Side-chain swaps in a minibinder against a BlaI/MecI/CopY family regulator

The target is a BlaI/MecI/CopY family transcriptional regulator from Xanthomonadales, or possibly one domain of it. The site is mostly helical, combining the target's N-terminal stretch with much of its C-terminal half. The binder has 83 residues in three helices.

Target sequence: MLRFRDWSLGELEVAVCNSLWDAGETDVRGMHERIGVPRGIASNTIQSALERLYRKGMLHRRKVSHAFYYAPAMTRAAFAAGVLDGVASALGGGAQPLLAAFVEHAEQIDPAALDQLEALVRSARARSDHKE

Starting binder: SSFESFIKKLQKKLKPLLYKELKEQEEEEEGEVDEEEEEEIKNFVNMAVNILTSFFTAAFQGDGPDAPEYKEIFQKFLIKLAQ

Co-folded model of the target and the binder:
Amino acid sequence: MLRFRDWSLGELEVAVCNSLWDAGETDVRGMHERIGVPRGIASNTIQSALERLYRKGMLHRRKVSHAFYYAPAMTRAAFAAGVLDGVASALGGGAQPLLAAFVEHAEQIDPAALDQLEALVRSARARSDHKE
Amino acid sequence: SSFESFIKKLQKKLKPLLYKELKEQEEEEEGEVDEEEEEEIKNFVNMAVNILTSFFTAAFQGDGPDAPEYKEIFQKFLIKLAQ
Repeated sequence: MLRFRDWSLGELEVAVCNSLWDAGETDVRGMHERIGVPRGIASNTIQSALERLYRKGMLHRRKVSHAFYYAPAMTRAAFAAGVLDGVASALGGGAQPLLAAFVEHAEQIDPAALDQLEALVRSARARSDHKE
Repeated sequence: SSFESFIKKLQKKLKPLLYKELKEQEEEEEGEVDEEEEEEIKNFVNMAVNILTSFFTAAFQGDGPDAPEYKEIFQKFLIKLAQ
């Protein structure tokens, strides 16, 4: 089971990933222009963020002339799926309030699958109340 | 809107619940959690909840070409959460 830290990104790292998903691959200079300059963040701080993301496996890089160009190693959807998997694993038995909140709107997604989830939520809540 | 109000309520419920669970896991594995570790957990919780509510919004209100994929991911998340 993956530890949640494998998916943990700080605010700057999230901004870098979003920039790469939205605007495509770039080098340190391009990323600094995209998000560093507007935020008052130094170029070396941007470089460190790109290096950390690369070491975490979140980015690929290729050498173009004298610079590394970074691109996402996975889609935004794949990353989000990994994070959500980590959340589900971490919550375990404490998930009932979350499940109940989602059931309220879930009928619009897939009534058959969500009927099963509703039944599971009702069963889990009933057992919790009885402690038996 | 009522959907936006629902998202805010969901975020308010999720953040302390997820923070508590992750901090407890860290304490079991590593012992006492220091300030730096608490901040790391807080940053992950904020990121995860923002992602979760963004996907929830896209699954319910999105109409782009990726909406079916986001819906499927969200459905798998709910099923796993119920296990």

All structures and outcomes here are computed predictions, with no experimental check. Each mutant is made from, and compared with, the working design, meaning the best one so far. Swaps are always in the binder, and target residues are labelled as such.

Q25V+F77I is predicted to be unfavorable for binding. In helix 3, F77 spans target L84, V87 and A88, while isoleucine reaches only the first. In helix 1, Q25 rests against target A90, which valine just grazes. Both shorter side chains cover less surface, a likely reason for the decline, and the starting binder stays.

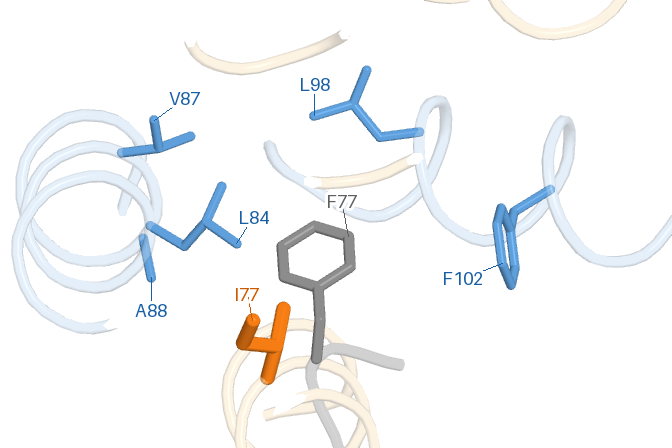
F77I with target L84, V87, A88, L98 and F102, showing the old side chain in gray, the new one in orange and target residues in blue. Only one of the repeated predictions is pictured each time, with dashes for its possible hydrogen bonds; the text follows the consensus of the predictions, so the two can differ.

With F44H+M47W, predicted binding appears diminished. These helix 2 positions start with broad, largely nonpolar contacts: F44 with target F4, W7, S8 and V83, and M47 with target S8, L9, V14, F79 and V83. The mutant cannot be placed reliably, so blaming histidine's polarity or tryptophan's bulk would be a guess.

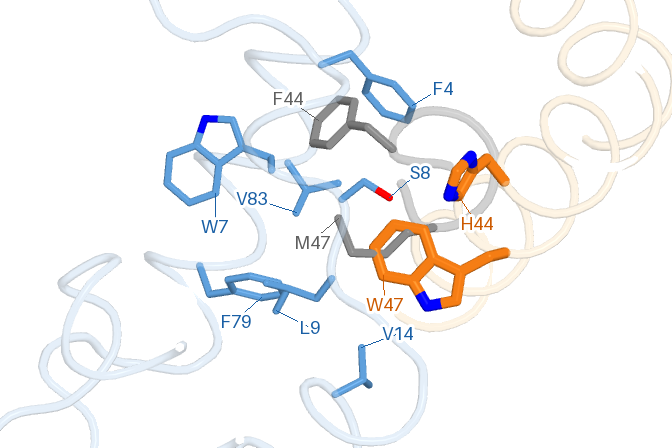
F44H+M47W among target F4, W7, S8, L9, V14, F79 and V83.

For F6E+A59F, computed affinity is higher than for the working design. In helix 1, F6 lies against target H105 alone, whereas glutamate hydrogen bonds to that histidine and also reaches target Q108 and I109. In helix 2, A59 has no lasting contact, but phenylalanine extends to target Q116, L117 and L120. Either the new hydrogen bond or the added nonpolar burial could account for the gain. Both swaps are carried forward.

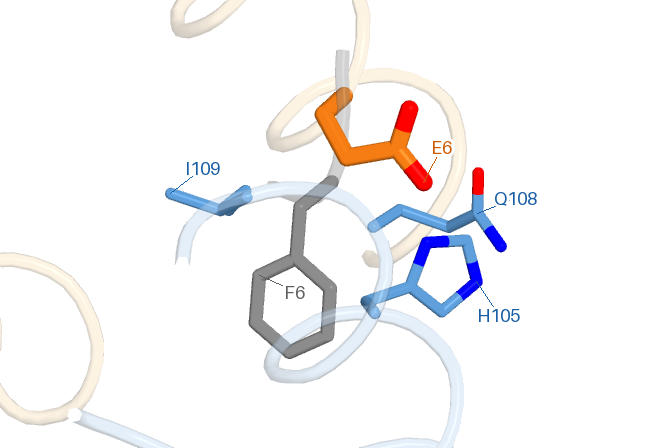
F6E beside target H105, Q108 and I109, with the old binder laid onto the new pose.

In silico, I73K+Q75S should leave affinity about where it is. Both sit in helix 3. Lysine keeps the isoleucine's contact with target A81 but loses target A77, and serine touches target L120 as glutamine does. These positions seem to tolerate the change, and the working design stays as it is.

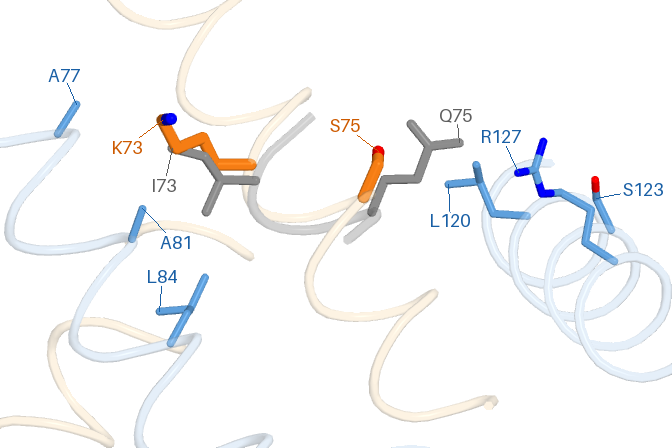
I73K+Q75S near target A77, A81, L84 and L120.

Carrying K8Q+I41E, the binder is expected to bind worse than the working design. Position 8 in helix 1 makes no regular contact with either side chain. I41 in helix 2 leans on target F4, a contact that glutamate gives up, and binder L18 also loses target V87 and L91. Replacing the aromatic ring's nonpolar partner with a charge is the likelier cause.

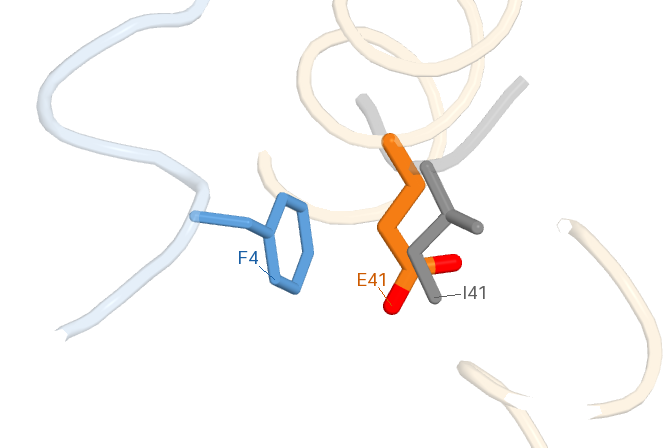
I41E next to target F4.

The E26K+F56D mutant is predicted to be less able to bind. E26 in helix 1 forms salt bridges with target R3 and R5, while lysine puts a positive charge near the latter. F56 in helix 2 covers target F102, H105, A106 and I109, and aspartate keeps only the histidine, adding a hydrogen bond to it. Charge repulsion and lost hydrophobic coverage may both contribute.

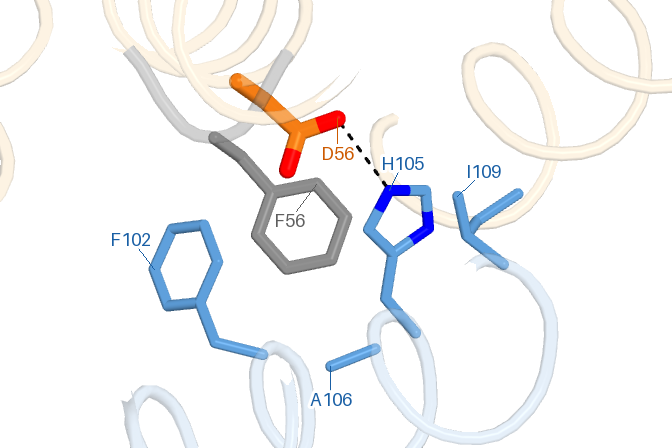
F56D with target F102, H105, A106 and I109.

The modelled effect of E26K+L81P is strongly unfavorable. Lysine again trades two salt bridges for a like charge beside target R5. Near the end of helix 3, L81 nestles against target A88, A95 and L99, whereas proline only brushes target G93 and Q96. The drop is larger than with the previous E26K pairing, which suggests that proline adds its own cost, through lost packing or a distorted helix.

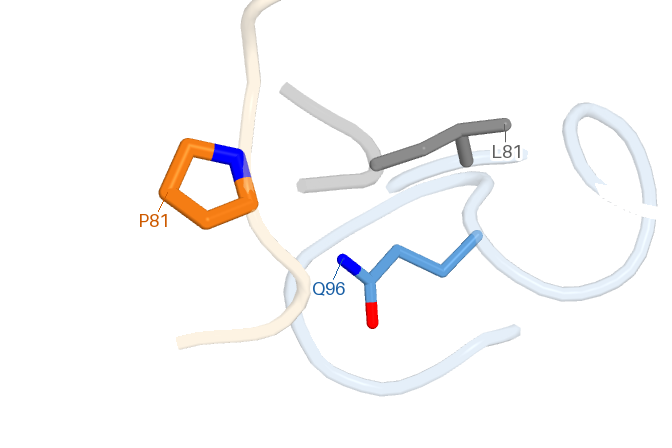
L81P near target Q96, with the old binder laid onto the new pose.

With F77M+K80E, both in helix 3, predicted binding appears greatly diminished. Methionine retains target L84 and F102 but loses the ring's contacts with target V87 and A88. K80 has a salt bridge to target D85, a hydrogen bond to target S89 and a contact with target A88. Glutamate loses all of these and faces the aspartate with a like charge, probably compounding the poorer packing.

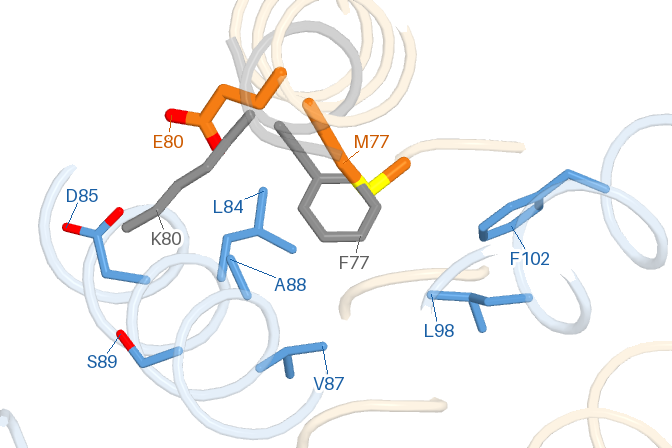
F77M+K80E with target L84, D85, V87, A88, S89 and F102.

For Q25M+E40D, computed affinity is similar to the working design's. Methionine keeps target A90 and adds target F4. In helix 2, aspartate preserves the salt bridge to target R5 and adds a backbone hydrogen bond with target S8. The extra contacts bring no clear benefit, so the pair is not adopted.

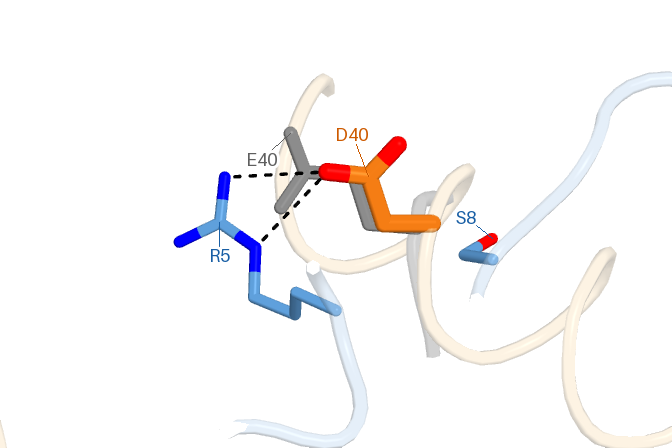
E40D beside target R5 and S8.

In silico, K13R+L14H should lower affinity sharply. In helix 1, K13 touches target A101 and forms a salt bridge with target E104, while arginine only skims target E104 and H105. L14 sits against target L98 and F102, and histidine exchanges the latter for target A101. Binder L17, L18 and E21 lose contacts too, so a polar ring on this oily surface may be shifting the helix.

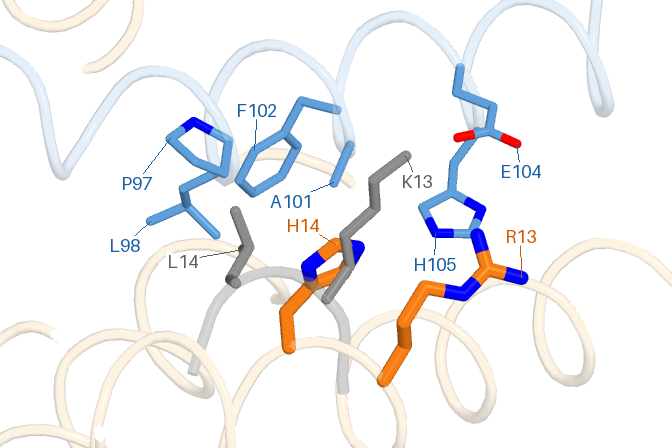
K13R+L14H with target P97, L98, A101, F102, E104 and H105.

Carrying E40D+I73L, the binder is predicted to bind better than the working design. D40 again holds target R5 and gains the backbone hydrogen bond with target S8, while binder E37 and N43 pick up target R5 and L9, respectively. Leucine at 73 keeps target A77 but loses target A81, which does not explain a gain. Since E40D makes little difference alongside Q25M, the combination may matter, but neither swap is tested alone. Both join the working design.

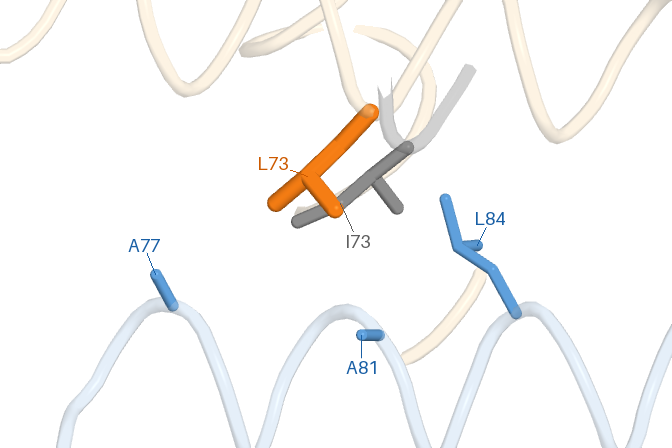
I73L near target A77, A81 and L84.

E21D+E69Y is expected to leave the binder less able to bind. Position 21 in helix 1 still touches target L91, and position 69 in helix 3 still touches target A77. Elsewhere, binder L18 moves from target V87 to L98, and binder L78 loses target F102. These contacts offer no clear explanation.

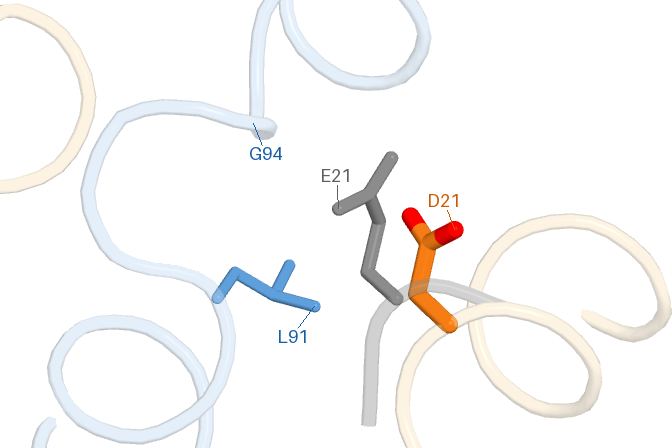
E21D beside target L91 and G94.

L18P+I51V is predicted to be highly unfavorable for binding. L18 in helix 1 contacts target V87, and I51 in helix 2 contacts target A80, V83 and L84. The mutant has no trustworthy bound structure to compare. Proline lacks the backbone NH that a helix uses for hydrogen bonding, making it the natural suspect, though the smaller valine could also cost packing.

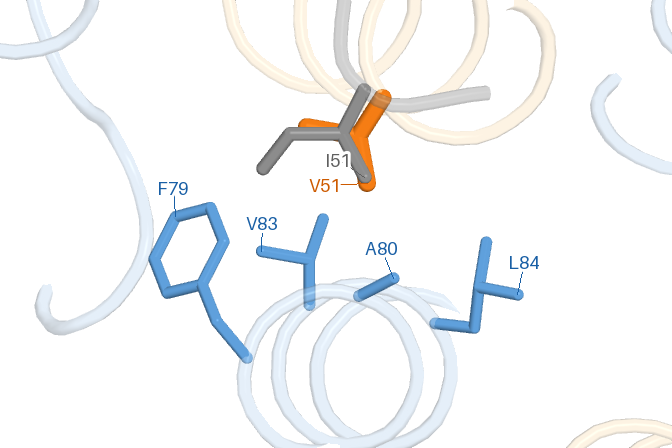
I51V with target F79, A80, V83 and L84.

With E30W+A48G, modelled binding appears weaker. E30 in helix 1 has a salt bridge to target R3, and tryptophan merely lies against that arginine. In helix 2, both alanine and glycine at 48 make only glancing contact with target V83, L84 and V87. The lost charge pair is one plausible cause, and glycine's tendency to destabilize a helix is another.

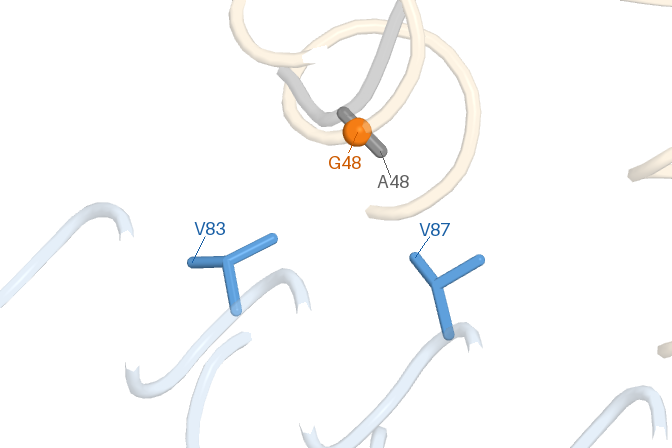
A48G near target V83 and V87.

For F60L+L81I, computed affinity is higher than for the working design. Isoleucine at 81 keeps target A88, A95 and L99 and adds target L91, perhaps fitting this aliphatic patch more closely. In helix 2, F60 touches target A106, I109, D110 and A113, whereas leucine keeps only target I109. A smaller footprint at one position can evidently accompany an overall gain, although the two effects cannot be separated. Both swaps are kept.

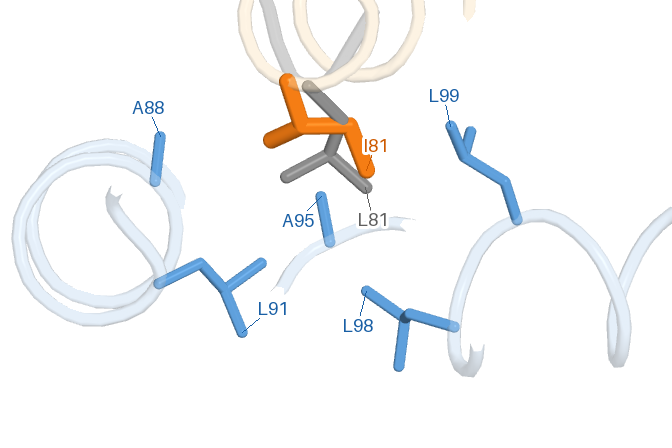
L81I among target A88, L91, A95, L98 and L99.

In silico, F44Y+E69Y should lower affinity. Tyrosine at 44 keeps the phenylalanine's contacts with target F4, W7, S8, V83 and V87, and even hydrogen bonds to the backbone of target V83. Position 69 stays on target A77, so the contacts do not explain the decline. Burying a hydroxyl may be costly, but E69Y appears in both this mutant and an earlier unfavorable one and could be responsible.

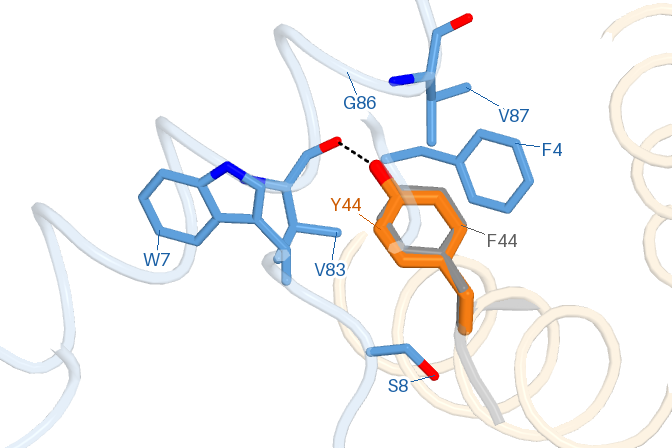
F44Y with target F4, W7, S8, V83, G86 and V87.

Carrying F44I+M47W, the binder is expected to bind worse than the working design. Isoleucine keeps target F4 and S8 and touches target R5, but loses target W7, V83 and V87. Tryptophan retains target L9, V14 and F79 while dropping target S8. Isoleucine probably underfills the ring's space, though M47W, shared with the earlier F44H mutant, may also fit poorly.

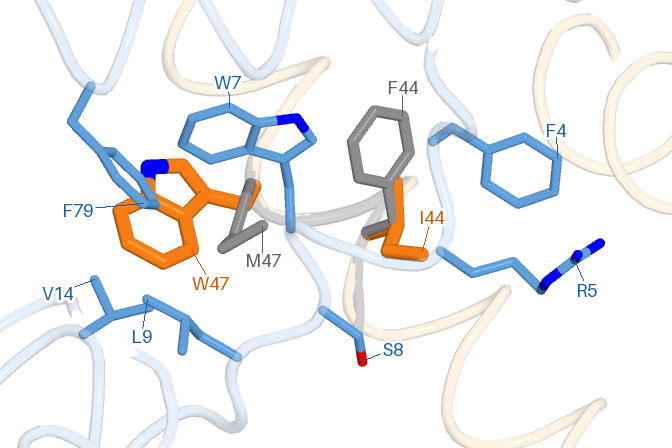
F44I+M47W among target F4, R5, W7, S8, L9, V14 and F79.

The L10P+D40E mutant is predicted to be less able to bind. In helix 1, proline touches target A101, F102 and H105 just as leucine does, but neighboring binder residues E6, K13 and L14 each lose a contact, consistent with a disturbed helix. Glutamate at 40 keeps the backbone hydrogen bond with target S8 yet loses the salt bridge to target R5. It makes that bridge in earlier designs, so proline seems the likelier cause.

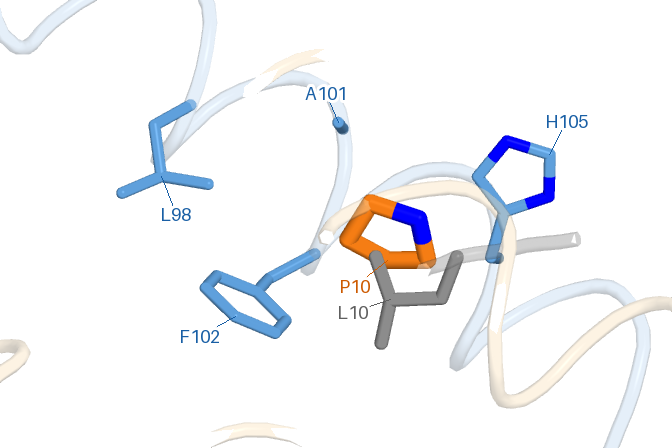
L10P beside target L98, A101, F102 and H105.

The best design overall carries F6E+E40D+A59F+F60L+I73L+L81I. It is predicted to bind far better than the starting binder, and its interface is modelled with confidence.

Final binder: SSFESEIKKLQKKLKPLLYKELKEQEEEEEGEVDEEEEEDIKNFVNMAVNILTSFFTAFLQGDGPDAPEYKELFQKFLIKIAQ

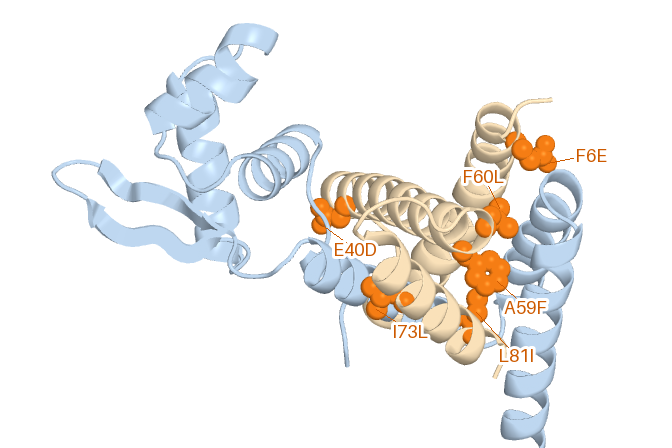
The whole final complex, with the target in pale blue, the binder in pale orange and side chains that differ from the start as orange spheres.

For this target, the predictions favor a broad hydrophobic face on three intact helices. Binder I41, F44 and M47 cover the target's N-terminal patch, I51 and F77 meet the helix around target L84, and L10, L14 and F56 surround target F102. Phenylalanine looks preferable at 44, 56 and 77, and an aliphatic side chain at 81. The gains come in pairs: E6 at target H105 with F59 at target L117 and L120, D40 with L73, and L60 with I81.

Around that face, the predictions favor complementary charges: acids at 26, 30 and 40 for target R3 and R5, and lysines at 13 and 80 for target E104 and D85, respectively. They argue against reversing the charges at 26 and 80, putting polar groups at 14, 41 or 56, and introducing proline into the helices. Because every swap comes with a partner, each single-position preference remains an inference.